The target is a bacterial thioesterase.

Target sequence: MQKIFFDLEIYSYQIDFIGHVNNAVYINWMEIGRTKLLEAVGMPTHEIFKQGFAPVLIQTSITYKSPLYLGERVQVESWLSELRNASATLQFRFYNPKKALAAEGVQKGLFVDTQTMRPKRLTPEERALFNSYLDQSV

Starting nanobody, numbered sequentially like the target: QVQLVESGGGLVQAEGSLRLSCLVSGDVGSIYAMGWYRQAPGKQREFVARIFSSGRIYYADSVRGRFTISKDNSKKTLYLQMGSLQPEDTAVYYCRLVSKLSYWGQGTQVTVSS

Predicted complex (target, then binder):
Amino acid sequence: MQKIFFDLEIYSYQIDFIGHVNNAVYINWMEIGRTKLLEAVGMPTHEIFKQGFAPVLIQTSITYKSPLYLGERVQVESWLSELRNASATLQFRFYNPKKALAAEGVQKGLFVDTQTMRPKRLTPEERALFNSYLDQSV
Amino acid sequence: QVQLVESGGGLVQAEGSLRLSCLVSGDVGSIYAMGWYRQAPGKQREFVARIFSSGRIYYADSVRGRFTISKDNSKKTLYLQMGSLQPEDTAVYYCRLVSKLSYWGQGTQVTVSS
């Protein structure tokens, strides 16, 4: 199983007055990860939109374990824990520079028909594009 | 062992053409899709074209109308016919095969001079 890995820089505007990365910043970081996953499987959002469907989010969950600080780099890993006919569940882990788990996130997404905004089932062939990033051990 | 070997890359003048080939060997099992990706220096690998086992074909906007993907099942070969080449098409081109797992070739260099 492959994962998406990327590094993030922390900027001063992301820091709350206590000196920690603001909790909402992690949602933006998860969007970066979703974008990278879709690009890696050959389904970038601007291309699939022209084909009549798009991903939308239906749920986000975040667990904050330890703070992140200005001057640190964040290492992110992301993968799929579940893939259904029209939906997928993404996992995110955020590591501090000491490689300790600082936060983890879960997002559930849905593919929709862009004209009706109703769920669009992926074909078996379309689902197979995600196979390398799907954790099948569970 | 599954192996994908790309060939057909090279140096070509702008507005020129190239045909890339990707020879598949080994026991791949059920094939769901095959496709081409490219990576220019300093950029992330990007999608170029895909053909599903059903025959459905998709292209990135940047290549639509200029590139044609095809396959020959008897020769176990995937093709990318590239026409009207521009300098921004310069990249290493990778073949991808999607089965139970995803397999990649080693890449072939395409260089388009102005």
């Amino acid at each position: 199983m492959q994962k998406i890995f990327f590094d993030l820089e922390i900027y001063s505007y992301q820091i709350d007055f206590i000196g920690h990365v603001n909790n909402a910043v992690y949602i933006n970081w998860m969007e970066i990860g979703r974008t990278k996953l879709l690009e890696a499987v050959g389904m970038p959002t601007h291309e699939i939109f022209k084909q009549g469907f798009a991903p939308v989010l239906i749920q986000t969950s975040i667990t904050y374990k330890s703070p992140l600080y200005l001057g640190e780099r964040v290492q992110v890993e992301s993968w799929l824990s579940e893939l259904r006919n029209a939906s997928a569940t993404l996992q995110f882990r955020f590591y501090n520079p000491k490689k300790a788990l600082a936060a983890e996130g879960v997002q559930k997404g849905l593919f929709v028909d862009t004209q009706t905004m109703r769920p669009k089932r992926l074909t078996p062939e379309e689902r197979a594009l995600f196979n390398s990033y799907l954790d099948q051990s569970v | 062992q599954v192996q994908l070997v790309e060939s057909g890359g090279g140096l070509v003048q702008a507005e020129g053409s190239l045909r890339l080939s990707c020879l598949v060997s080994g026991d791949v099992g059920s094939i769901y899709a095959m496709g081409w990706y490219r990576q220019a220096p300093g950029k992330q690998r990007e999608f170029v074209a895909r053909i599903f086992s059903s025959g459905r074909i998709y292209y990135a906007d940047s290549v639509r109308g200029r590139f044609t993907i095809s396959k020959d099942n008897s020769k176990k070969t995937l093709y990318l016919q590239m026409g009207s080449l521009q300098p921004e098409d310069t990249a290493v081109y990778y073949c991808r095969l999607v089965s139970k797992l995803s397999y990649w070739g080693q890449g072939t260099q395409v260089t388009v001079s102005s």

All structures are models, and each outcome reflects a computed assessment of the interface rather than a measured affinity.

The first mutant carries S30K, in the nanobody's CDR1, where serine makes no steady contact with the target. It is predicted to bind more tightly, and becomes the parent sequence. K30 makes no steady contact either, although the backbone of binder S53 gains a hydrogen bond to target E125. Any benefit is probably indirect.

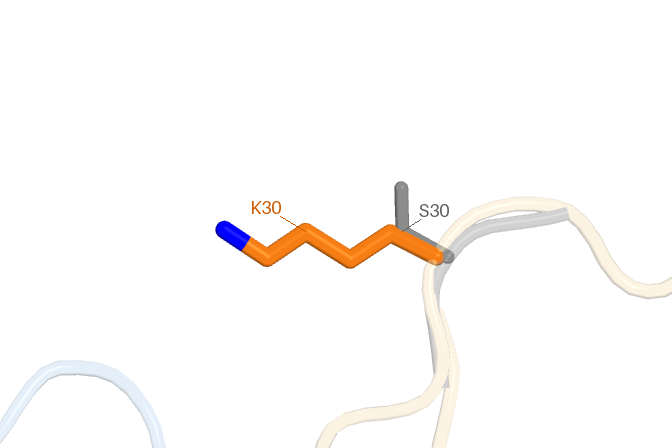
S30K, with no target residue near enough to draw; close-ups show the old side chain in gray, the new one in orange and target residues in blue. Here and below, any dashes link polar atoms that lie close in one sampled model; the text follows the consensus of the predictions, so the two can differ.

S102G alters a CDR3 serine whose backbone hydrogen-bonds to target S132. Predicted binding is essentially unchanged, and the parent sequence stays. Glycine only grazes S132, while binder R96 trades its bonds to the backbone of target V41 and L129 for one to S132. The serine side chain appears dispensable.

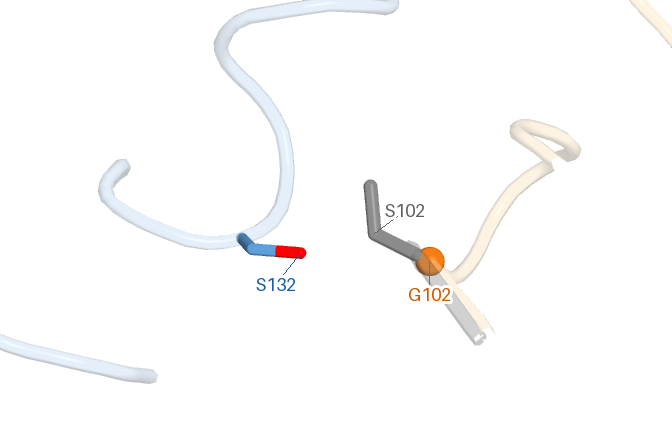
S102G beside target S132.

S102Q replaces the same serine, the partner of target S132, with a longer polar residue. The predicted effect is negative. Glutamine rests against S132 and hydrogen-bonds to target Q2, but the backbone bond is gone. Since glycine loses that bond harmlessly, the added bulk is a more likely cause.

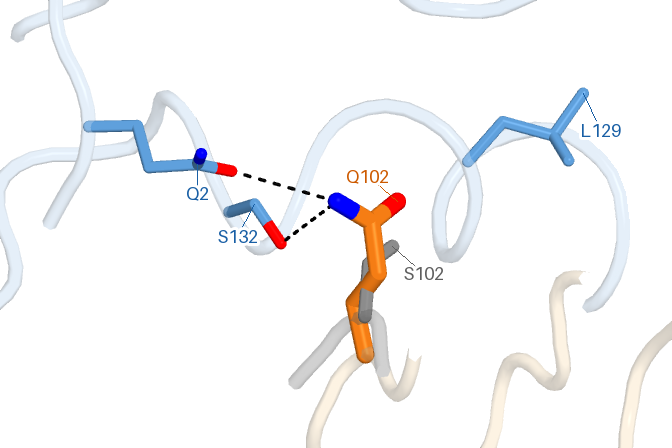
S102Q with target Q2, L129 and S132.

The next mutant combines G29S, F52A and K100F. G29 in CDR1 has no steady contact, F52 in CDR2 lies against target E125, E126 and L129, and the backbone of K100 in CDR3 bonds to target N131. The result is a large predicted loss, and the mutant is discarded. It cannot be placed reliably on the target. Removing the F52 ring plausibly strips nonpolar contact from that helix, but the mutations cannot be judged separately.

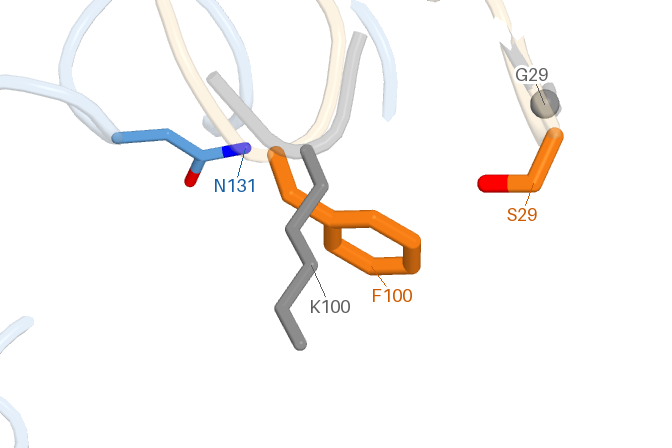
K100F and G29S overlaid on the parent's pose, with target N131.

K100Y changes only the lysine whose backbone bonds to target N131. This mutant is predicted to bind more weakly. Tyrosine hardly reaches N131, binder S53 loses its backbone bond to target E125, and binder D61 no longer rests on target K50. The aromatic ring may shift CDR3 without supplying a useful contact.

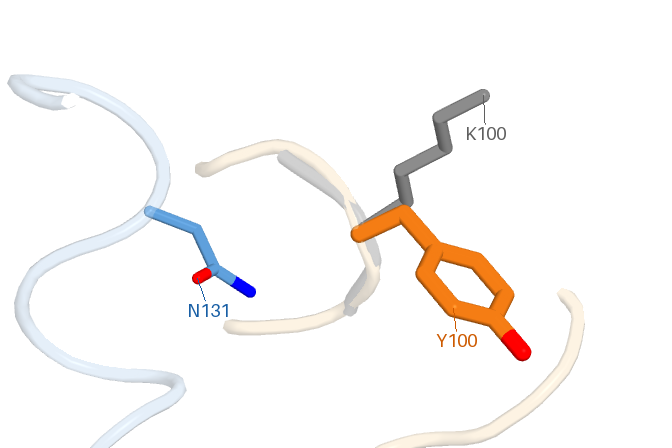
K100Y beside target N131.

R50N shortens a CDR2 arginine that hydrogen-bonds to the backbone of target G42 and leans on target L129. A large predicted gain follows, making this the parent sequence. Asparagine keeps the G42 bond and gives up the L129 contact. In the binder framework, Y37 shifts its packing from target G42 to A40 and bonds to the A40 backbone, while Q44 reaches the backbone of target F5. Backbone bonds from binder S53 and D61 to target E125 and E47, respectively, disappear. The smaller, neutral side chain probably lets the framework settle into a better fit.

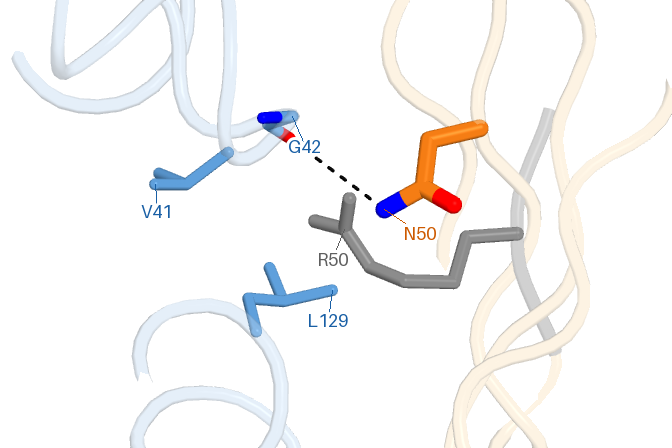
R50N with target V41, G42 and L129.

R56P replaces a CDR2 arginine that forms salt bridges with target E125 and E126. The predicted effect is neutral, so the parent sequence is retained. Proline has no steady contact, and the hydrogen bonds from binder N50 to target G42 and from binder S53 to target E125 also lapse. The salt bridges seem to contribute little overall, as is common when charged groups can interact with water instead.

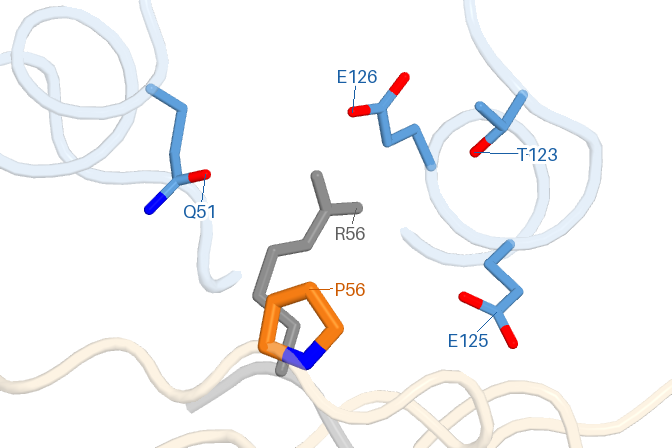
R56P with target Q51, T123, E125 and E126.

R56P is then combined with G29S in CDR1 and I57T in CDR2. Of the original residues, only R56 contacts the target steadily, at E125 and E126. The mutant is predicted to bind more tightly, and all three mutations pass into the parent sequence. None of the new residues makes a steady contact. Binder Y37 and N50 lose their bonds to target G42, and binder S53 its bond to target E125, so the contacts do not explain the gain. Because R56P alone is neutral, G29S, I57T or some combination may act through loop conformation.

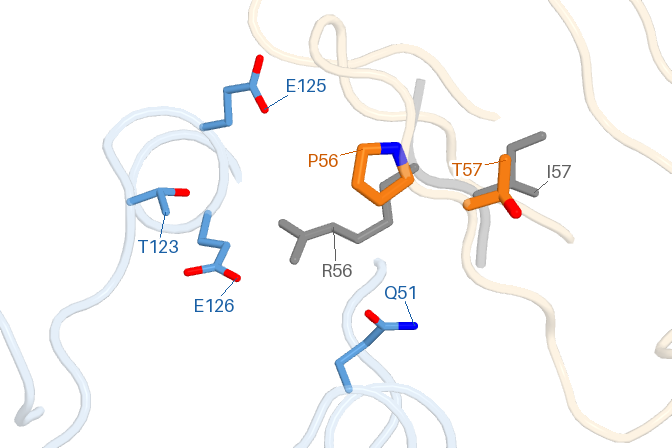
R56P and I57T with target Q51, T123, E125 and E126.

Y32F, Y59R and R96H together alter every CDR. Y32 lies against target P124, E125 and A128, the Y59 backbone bonds to target H46 and E47, and R96 bonds to the backbone of target V41 and L129. The predicted effect is strongly negative. No dependable binding mode emerges. Histidine may be too short to replace R96, though the other mutations could also contribute.

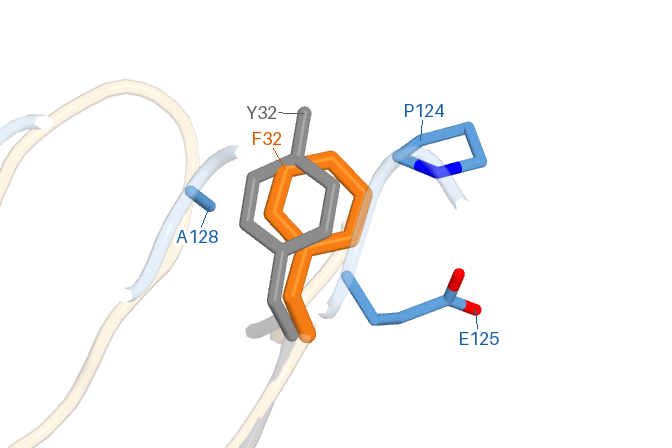
Y32F with target P124, E125 and A128.

Y58K exchanges a CDR2 tyrosine that nestles against target M43, E47, I48 and Q51. This mutant is predicted to bind much more weakly. Lysine makes only a hydrogen bond to Q51. Binder Y59 loses its backbone bond to target E47, and although binder D61 gains one, its negative charge now lies near E47, as that of binder E46 does near target E39. A flexible, charged side chain is probably a poor substitute for a broad ring on this partly hydrophobic patch.

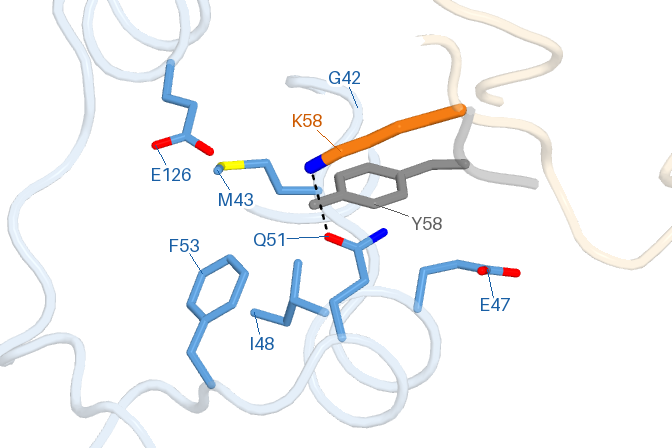
Y58K with target G42, M43, E47, I48, Q51, F53 and E126.

N50Y, S54V and Y59N all fall in CDR2. By now N50 only brushes target G42 and L129, while S54 bonds to target E125 through both backbone and side chain, and the Y59 backbone bonds to target H46 and E47. The combination gives a large predicted loss. Its position on the target is uncertain. Tyrosine may crowd position 50, and valine lacks the hydroxyl that suits E125, but neither effect is isolated.

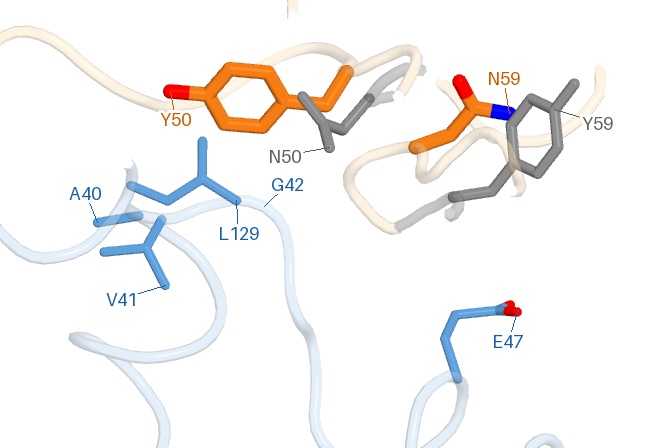
N50Y and Y59N with target A40, V41, G42, E47 and L129.

V98I enlarges a CDR3 valine seated against target A128 and L129. The predicted effect is negative. Isoleucine touches the same residues, but binder R96 exchanges its bonds to the backbone of target V41 and L129 for one to the backbone of target A40. The extra carbon appears to displace the nearby arginine, suggesting that there is little spare room.

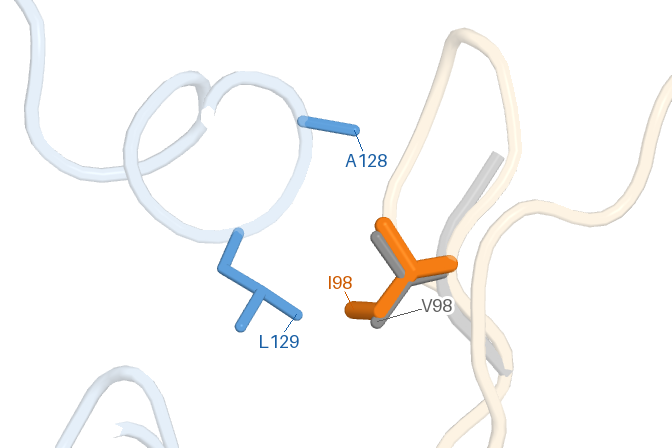
V98I with target A128 and L129.

R96E reverses the charge of the CDR3 arginine that bonds to the backbone of target V41 and L129. Predicted binding is far weaker. The model finds no convincing placement. Arginine can donate hydrogen bonds to backbone carbonyl oxygens, whereas glutamate cannot and is likely to be repelled by them.

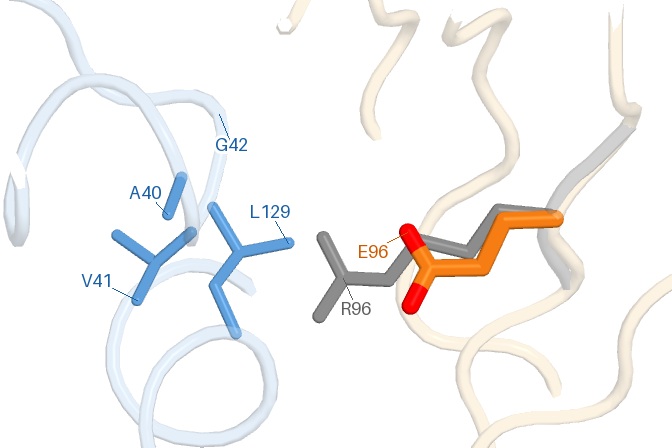
R96E overlaid on the parent's pose, with target A40, V41, G42 and L129.

Another mutant joins N50M, Y58V and S102A. N50 lightly touches target G42 and L129, Y58 covers target M43, E47, I48 and Q51, and S102 now only skims target S132. The predicted loss is large. The complex has no well-defined arrangement. Losing the Y58 ring would fit the Y58K result, and a longer residue at position 50 may add to the cost, but their shares are unknown.

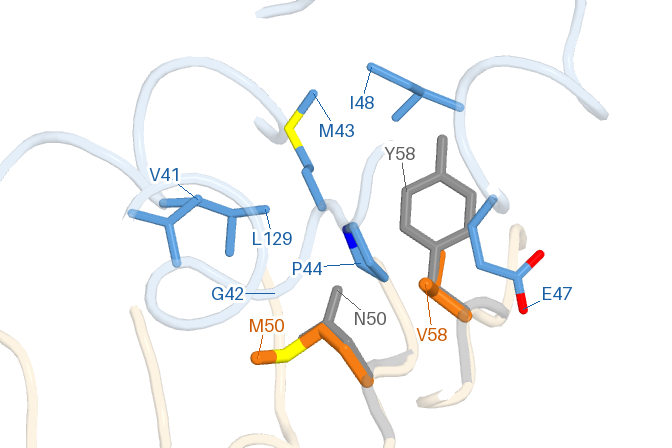
Y58V and N50M overlaid on the parent's pose, with target V41, G42, M43, P44, E47, I48 and L129.

N50R restores the original arginine in place of the asparagine that grazes target G42 and L129. The mutant is predicted to bind much more weakly. Arginine again bonds to the G42 backbone and leans on L129, and binder Y37 and S53 recover their bonds to target G42 and E125. However, binder Y32 leaves target P124, binder F47 leaves target E39, and binder Q44 switches from target F5 to K36. This mirrors R50N and supports the inference that arginine makes good local contacts at the expense of the overall fit.

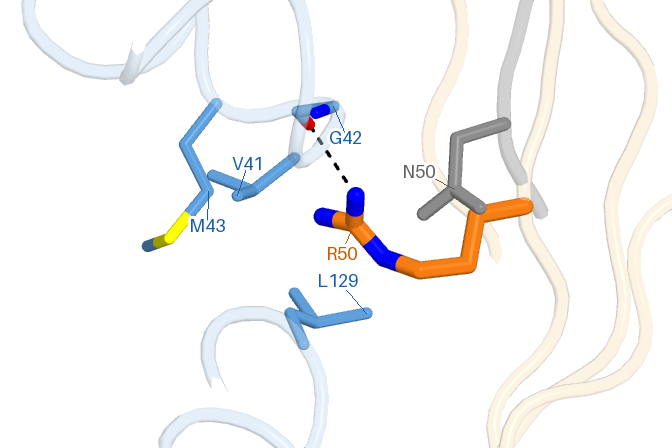
N50R with target V41, G42, M43 and L129.

R96W puts a bulky aromatic residue in place of the arginine bonded to the backbone of target V41 and L129. The predicted effect is strongly negative. No reliable complex is modelled. Like glutamate, tryptophan probably cannot reproduce the reach and hydrogen bonding of arginine.

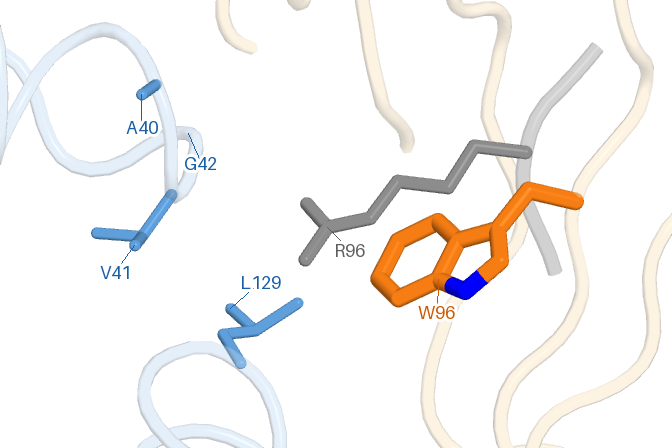
R96W with target A40, V41, G42 and L129.

The best design is the mutant made with G29S, R56P and I57T, which also inherits S30K and R50N. It has a confidently modelled interface and is predicted to bind much more tightly than the starting nanobody.

Final sequence: QVQLVESGGGLVQAEGSLRLSCLVSGDVSKIYAMGWYRQAPGKQREFVANIFSSGPTYYADSVRGRFTISKDNSKKTLYLQMGSLQPEDTAVYYCRLVSKLSYWGQGTQVTVSS

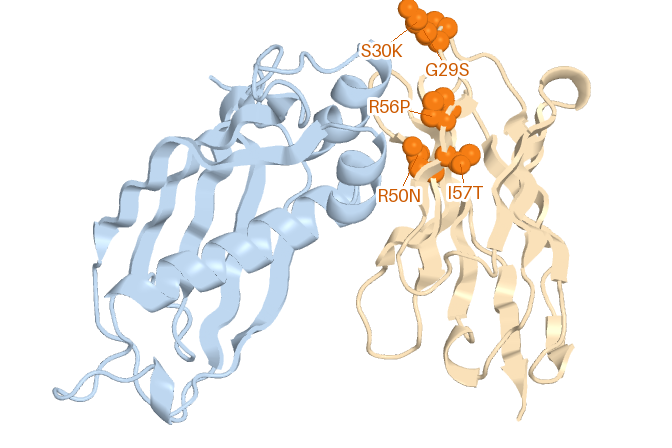
The final complex, with the target in pale blue, the binder in pale orange and side chains that differ from the start as orange spheres.

Against this target, the predictions favor a binder that spans the region from target E39 to Q51 and the helical stretch from target P124 to S132. Single mutations most clearly support arginine at binder position 96 to bond with the target backbone, tyrosine at 58 to cover target M43, E47, I48 and Q51, and a compact asparagine rather than arginine at 50. Valine is preferred to isoleucine at 98, lysine to tyrosine at 100, and a small residue to glutamine at 102. Lysine at 30 helps without touching the target, while the salt bridges from position 56 are dispensable.

Binder Y32, F52 and S54 meet the helix around target E125, and the Y59 backbone bonds to target H46 and E47, although these positions are changed only in combination. Framework residues Y37, Q44, F47, D61 and R64 extend the modelled interface but are untested. The predictions argue against replacing R96, removing the ring at 58, or adding bulk at 50, 98 or 102, even when the new side chain makes contacts of its own.